Redesigning a nanobody against a RelE/ParE-family toxin: which side chains suit the site

The residue that stands out on this target is a glutamate on a helix, an acid set beside greasy isoleucine and alanine. A binder here has to cover oil and still give that charge a polar partner. The target is a type II toxin-antitoxin system RelE/ParE family toxin from Ignavibacteria, and the binder is a nanobody. Every structure and every ranking below comes from computation; nothing has been tested at the bench.

Target sequence: MPFVVLIPKKVEKQIAALPVEVIERVLLLLGGLTNNPFPQNSKKLKNRNGYRLRIGEYRIIYEINENERSIIVLRVAHRKEVYKK
Starting nanobody: QVQLVESGGGLVQAGGSLRLSCAASGYTSSIFAMGWFRQAPGKEREGVAAMNLRGGSTLYADSVKGRFTISRDKGKNTVYLQMDSLKPEDTATYYCAAFVLNGGGGSYLQWGQGTQVTVSS

Numbering runs sequentially along each chain, so it won't match the usual antibody schemes. The glutamate is E12, with I15 and A16 close by. A second helix supplies L27, L28 and L30, with another acid, E24, at its polar edge, and strand residues V5 and I7 complete the greasy surface.

In the starting design, CDR3 does much of the work. The binder's F99 reaches I7, I15, V26, L27 and L30, L101 covers E12 and I15, N102 sits on E12, S107 hydrogen-bonds to E12, and L109 covers V5 and L30. In CDR2, S57 hydrogen-bonds to E24, N52 to the backbone of V20, and A50 and L59 lie over E24 and L28. F32 in CDR1 covers A16 and I23. Framework residues F37, E44, R45 and W111 hold the far edge, around G31, N35 and N36. This is the first baseline.

1. The first candidate carries S57R/L109A, and its predicted binding is far weaker, so the baseline stays. S57 had a hydrogen bond to the target's E24, and L109 covered V5 and L30. With both substitutions, the model no longer settles on a placement it trusts. Alanine is much smaller than leucine, so it probably leaves V5 and L30 less covered; the two changes can't be separated.

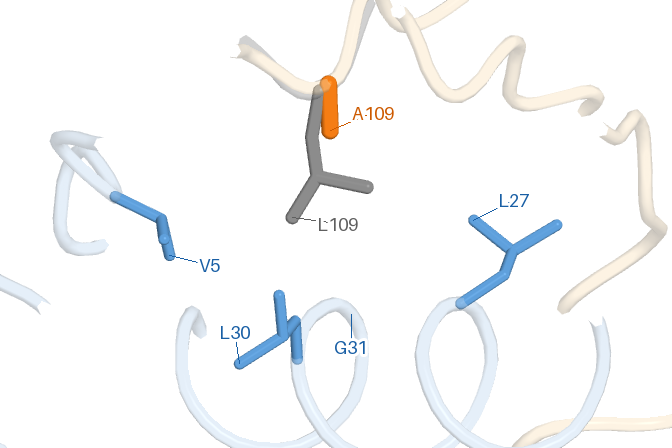
Close-up of L109A laid onto the earlier design's pose, old side chain gray, new one orange, and target residues V5, L27, L30 and G31 blue. Dashes in these pictures mark polar contacts in a single prediction; the text goes by what most predictions agree on, which may be fewer bonds.

2. Next comes N102R/L109R, which ranks far worse; the baseline is unchanged. N102 rested against E12 and L109 against V5 and L30, and no reliable pose comes back for either arginine. An arginine at 102 might have been expected to like the acid, but at 109 a positive charge faces an oily patch, which is a likely source of trouble.

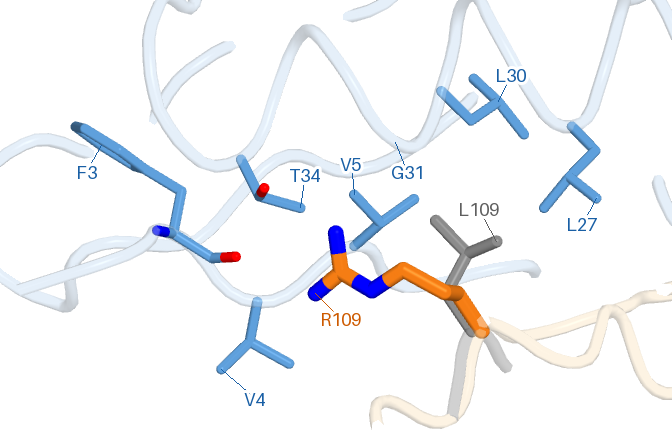
Close-up of L109R laid onto the earlier design's pose, with target residues F3, V4, V5, L27, L30, G31 and T34.

3. S57R/L109E is computed to be highly unfavorable next to the baseline, which is kept. The same two contacts are at stake: the S57 hydrogen bond to E24 and the L109 cover on V5 and L30. Neither new side chain is placed with confidence. Glutamate is charged where leucine was greasy, so it is probably a poor match for V5 and L30, though S57R again shares the blame.

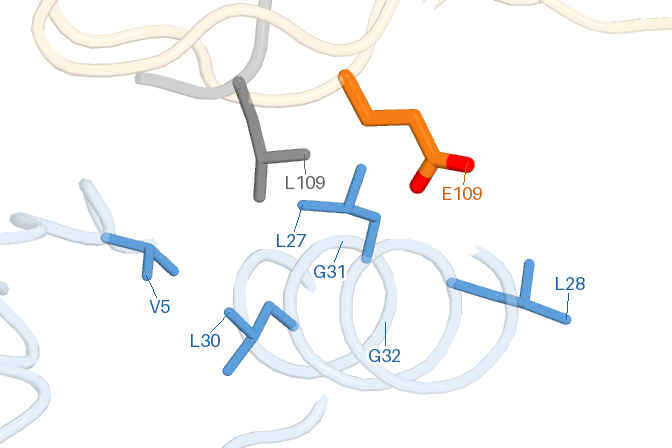
Close-up of L109E, with target residues V5, L27, L28, L30, G31 and G32.

4. This candidate combines F32M/A33Q/G35Y/L109I. It is predicted to bind much more weakly, and the baseline holds. F32 covered A16 and I23, A33 sat on L27, and G35 only grazed L27. None of the four new residues gets a dependable position. Three changes crowd into CDR1, and swapping small A33 for polar glutamine beside L27 may well hurt. L109I can't be judged in this company.

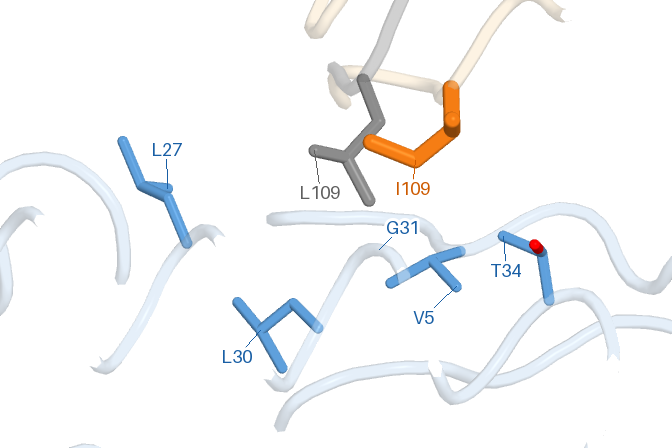
Close-up of L109I, with target residues V5, L27, L30, G31 and T34.

5. A33Y/M34V/M51R/F99M ranks far worse than the baseline, which remains in place. F99 had the widest greasy contact in the design, and A33 lay on L27, while M34 and M51 made only glancing contact with L27 and E24. The model can't place the new set convincingly. Methionine keeps the grease but loses the aromatic ring, and that may matter at 99; tyrosine's bulk at 33 is an equally open suspect.

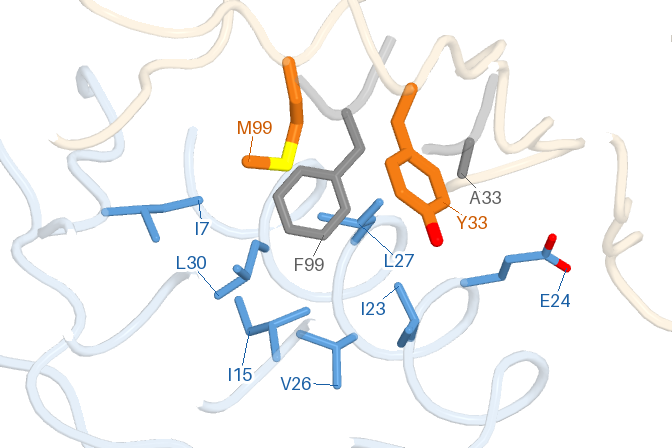
Close-up of F99M and A33Y, with target residues I7, I15, I23, E24, V26, L27 and L30.

6. L101F/N102G/S107A/L109I is predicted to bind far better, and it becomes the new baseline. F101 keeps E12 and I15 and adds A16. G102 now offers E12 a hydrogen bond from its backbone, replacing the asparagine side chain's contact. A107 loses the serine's hydrogen bond to E12, but pairs backbone to backbone with I7 and still covers I7 and E12. I109 holds L30 but not V5, and F99 lets go of L30. The larger aromatic at 101 probably helps cover the helix, but four changes share the credit.

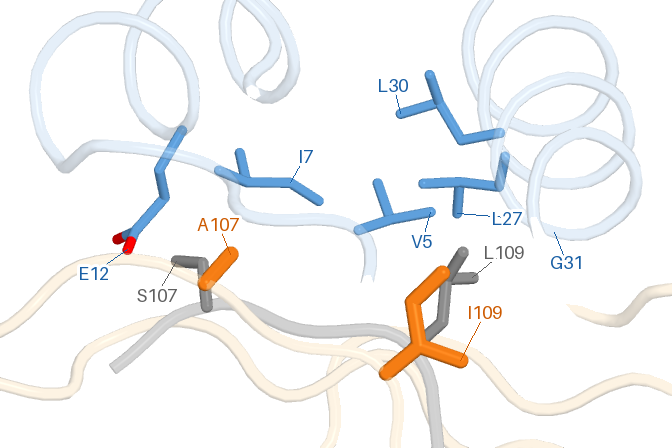
Close-up of S107A and L109I, with target residues V5, I7, E12, L27, L30 and G31.

7. On that new baseline, G55S/G105S ranks better and is carried forward. The direct contacts are thin: S55 comes loosely near V20 and E24, and S105 sits near I7, P8 and K9, where G105 approached only I7. Elsewhere, F32 now reaches L27 and N52 hydrogen-bonds to E24. Serine is small and polar, so it plausibly suits these exposed edges, but the contacts don't show which substitution matters.

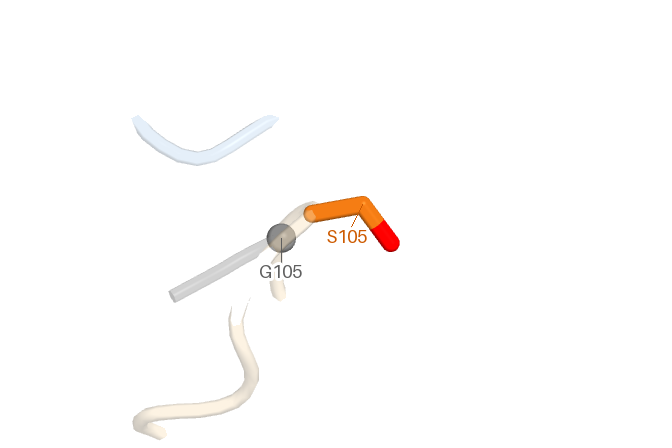
Close-up of G105S, with no target residue near enough to be drawn.

8. M34V/G104S comes next. Predicted binding is stronger again, and this candidate becomes the baseline. Position 34 has no steady contact with the target before or after, and residue 104 stays loosely near K9 as either glycine or serine. The contacts therefore don't explain the gain. An effect within the nanobody itself is possible, but nothing here demonstrates it.

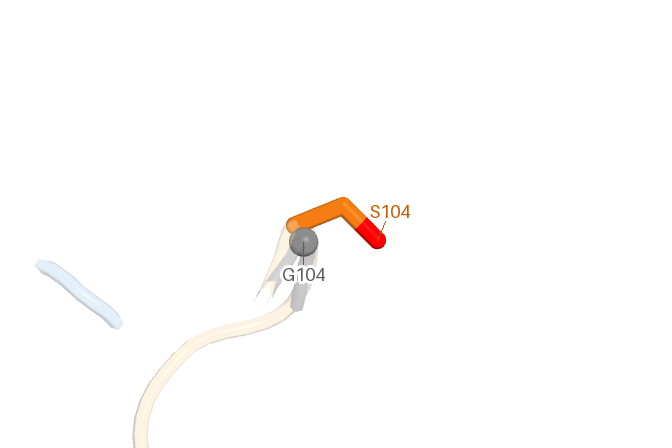
Close-up of G104S, with no target residue near enough to be drawn.

9. S105M/I109L is computed to be far less favorable, so the baseline stands. M105 hovers near I7, P8 and K9 just as S105 did. L109 covers L30, whereas I109 covered V5. There are gains, with S55 on V20, F99 on I7 and F101 on A16. The losses are F32's contact with L27 and two hydrogen bonds, R45 to N35 and N52 to E24. Losing those polar links may outweigh the extra greasy contact.

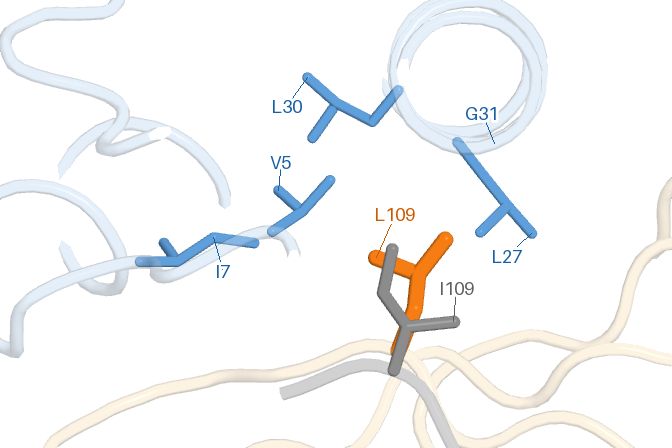
Close-up of I109L, with target residues V5, I7, L27, L30 and G31.

10. With N52G/L59R/F101Y/G103R, the candidate ranks far worse and the baseline is retained. N52 hydrogen-bonded to E24, L59 covered E24 and R25, F101 covered E12 and I15, and G103 lay loosely by K9 and E12. No trustworthy pose emerges for the replacements. Glycine has no side chain to give E24 what asparagine gave it, which is one likely cost among four changes.

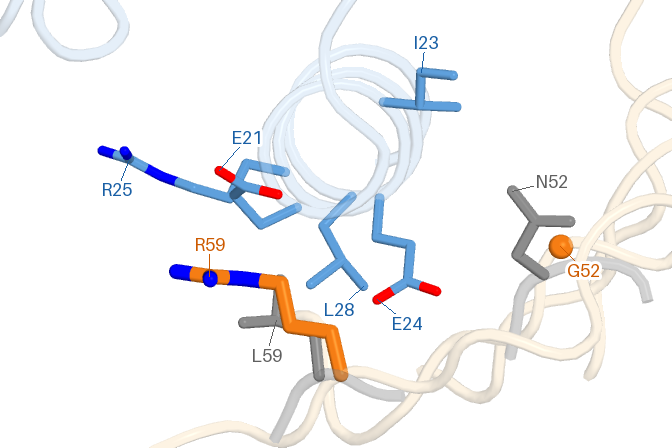
Close-up of L59R and N52G, with target residues E21, I23, E24, R25 and L28.

11. F99M/F101V/G102A/S104T is predicted to bind much more weakly than the baseline, which is kept. M99 still covers L27 and adds I7, so position 99 doesn't lose contact outright. V101, though, keeps E12 and drops I15, and A102 no longer makes the backbone hydrogen bond to E12. T104 stays loosely by K9. The N52 bond to E24 goes too, although T58's backbone now bonds there. Valine is smaller than phenylalanine, which probably explains the lost reach to I15.

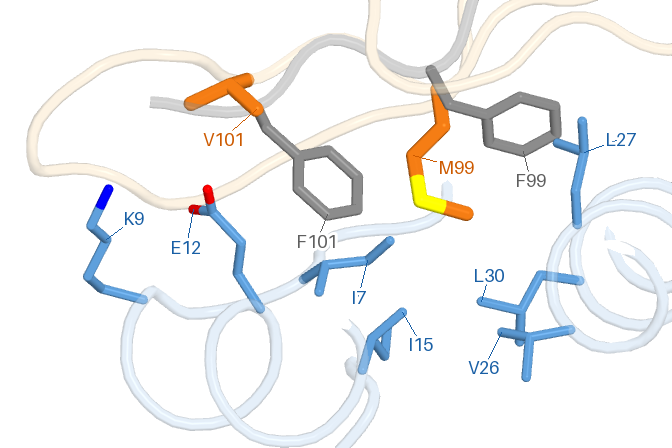
Close-up of F99M and F101V, with target residues I7, K9, E12, I15, V26, L27 and L30.

12. A33V/N52D/L59A/F99W gives far weaker predicted binding, and the baseline doesn't move. Two positions gain contact: V33 sits more firmly on L27, and W99 covers I7, L27 and L30. Two others suffer, as A59 only grazes E24 and R25, and D52 puts a negative charge close to E24. Repulsion between those like charges is the likeliest single problem, and added grease elsewhere doesn't make up for the whole set.

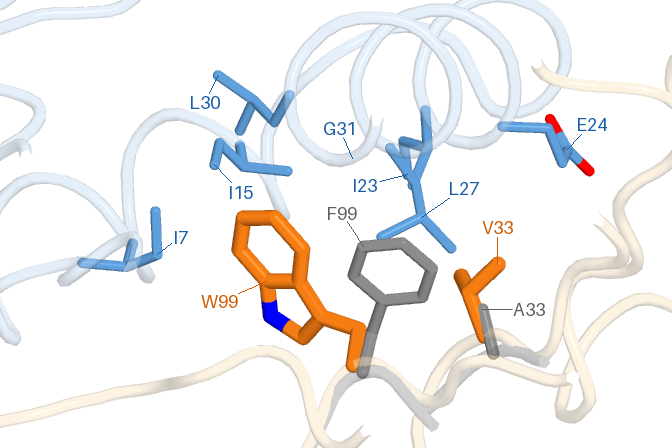
Close-up of F99W and A33V, with target residues I7, I15, I23, E24, L27, L30 and G31.

13. A33I/N52A ranks worse, though not drastically, and the baseline survives. I33 covers I23, E24 and L27, well beyond what A33 managed. A52 keeps a hydrogen bond to E24, but only from its backbone. F32 loses L27 and A107 loses its backbone bond to E12, while F37, S57 and F99 pick up greasy contacts. The missing asparagine side chain, which could satisfy E24's charge, may be part of the cost.

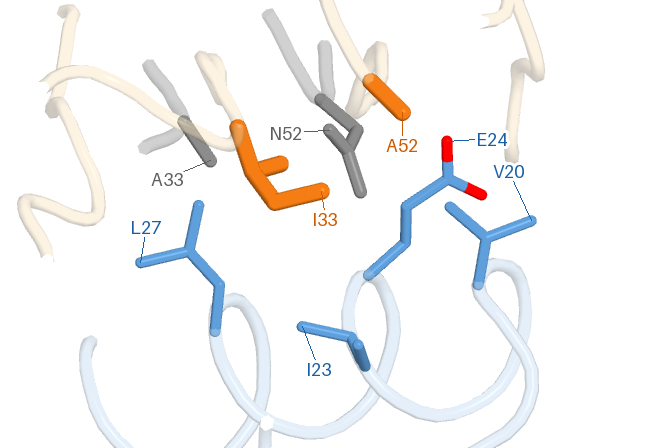
Close-up of A33I and N52A, with target residues V20, I23, E24 and L27.

14. For V34M/F101L/S105G/A107N, the prediction is much poorer binding, and the baseline remains. L101 turns to I7 and leaves E12 and I15. G105 loses even the loose contacts of S105. N107 still covers I7 and E12 and bonds to both, now through its side chain, and residue 34 touches nothing steadily either way. The loss of the aromatic ring over E12 and I15 is a plausible factor, but the four changes aren't separated.

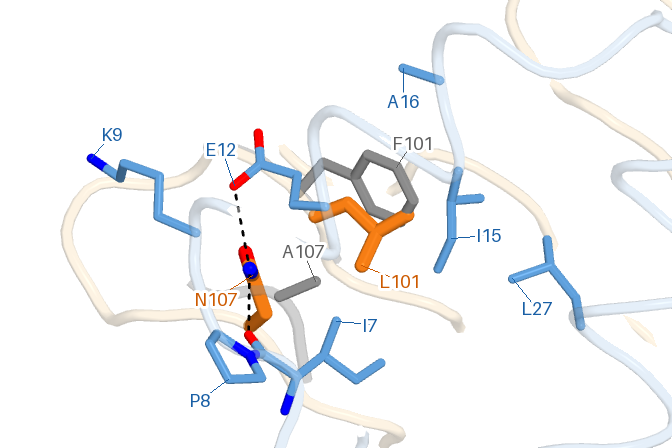
Close-up of A107N and F101L, with target residues I7, P8, K9, E12, I15, A16 and L27.

15. N52Y/L59Y ranks far worse, leaving the baseline as it was. Both tyrosines make contact: Y52 covers I23 and E24, and Y59 covers E24, R25 and L28. But the N52 hydrogen bond to E24 is gone, F32 leaves I23, F101 leaves I15, and G102 loses its backbone bond to E12. Two bulky rings in CDR2 probably disturb how the other loops sit.

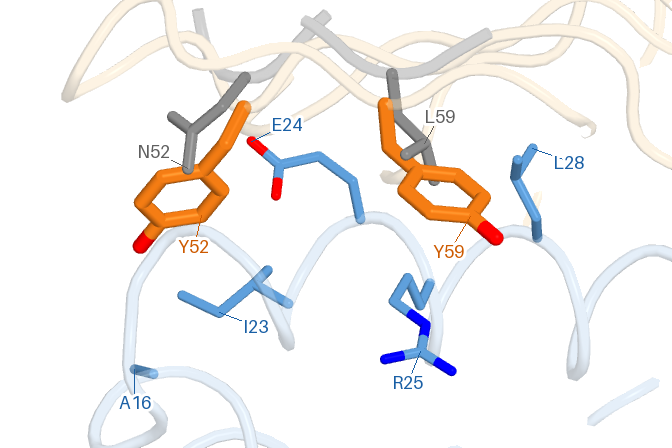
Close-up of L59Y and N52Y, with target residues A16, I23, E24, R25 and L28.

16. F99A/S104A is computed to be strongly unfavorable, and the baseline is kept. A99 only grazes L27, where F99 covered it. A104 gains a backbone hydrogen bond to K9, F101 reaches A16 and I109 reaches L30, but F32 loses L27, and the bonds from R45 to N35 and N52 to E24 disappear. Trading a large aromatic for a methyl group likely strips cover from L27.

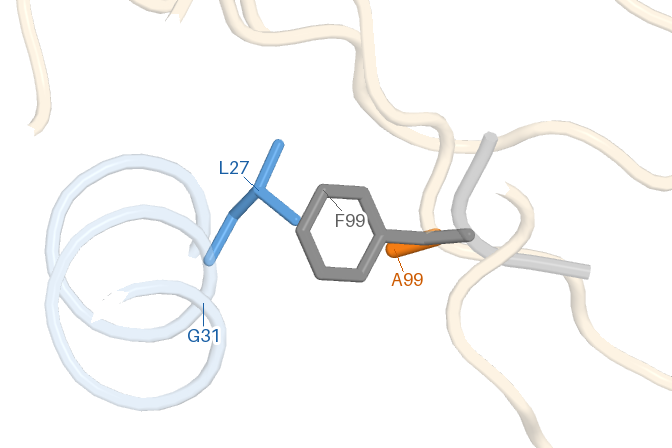
Close-up of F99A, with target residues L27 and G31.

The overall best is therefore the baseline set by the eighth candidate. It differs from the start by M34V/G55S/L101F/N102G/G104S/G105S/S107A/L109I, and it is predicted to bind far better than the starting design.

Best design: QVQLVESGGGLVQAGGSLRLSCAASGYTSSIFAVGWFRQAPGKEREGVAAMNLRSGSTLYADSVKGRFTISRDKGKNTVYLQMDSLKPEDTATYYCAAFVFGGSSGAYIQWGQGTQVTVSS

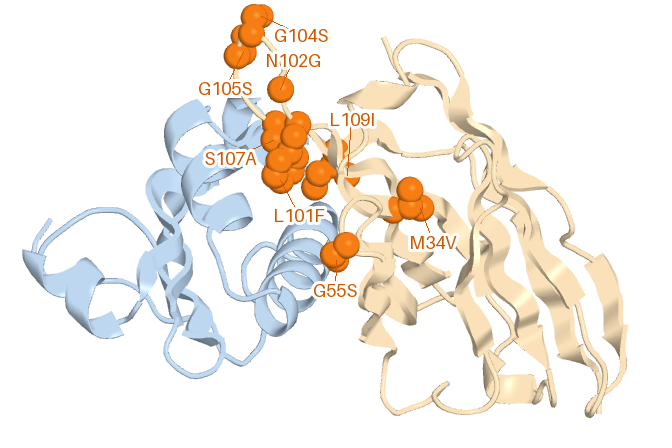
The whole complex, target pale blue and binder pale orange, with the side chains that differ from the start as orange spheres.

What does this target want from a binder? The predictions favor phenylalanine at 99, over L27, and at 101, over E12 and I15. Methionine, tryptophan and alanine at 99, and tyrosine, valine and leucine at 101, all appear in weaker candidates, though always alongside other changes. Around E12, they favor glycine at 102 and alanine at 107, whose backbones supply the hydrogen bonds. At 109, a greasy residue suits V5 and L30: alanine, arginine and glutamate all sit in failed sets, and isoleucine is the choice carried forward, though it also appears in one failure.

Against E24, the predictions favor a polar, uncharged partner: asparagine at 52 and serine at 57. Glycine, aspartate, alanine and tyrosine at 52 all come with losses, as does arginine at 57. Leucine at 59 and small alanine at 33 are also best left alone on this evidence. Small serines at 55, 104 and 105 go with the gains, for reasons the contacts don't settle. The framework contacts from F37, E44, R45 and W111 are never varied, so their importance is untested.

The things to avoid are charge against the V5 and L30 patch, a negative charge beside E24, and extra bulk that wins local contact while loosening the hydrogen bonds to E12 and E24.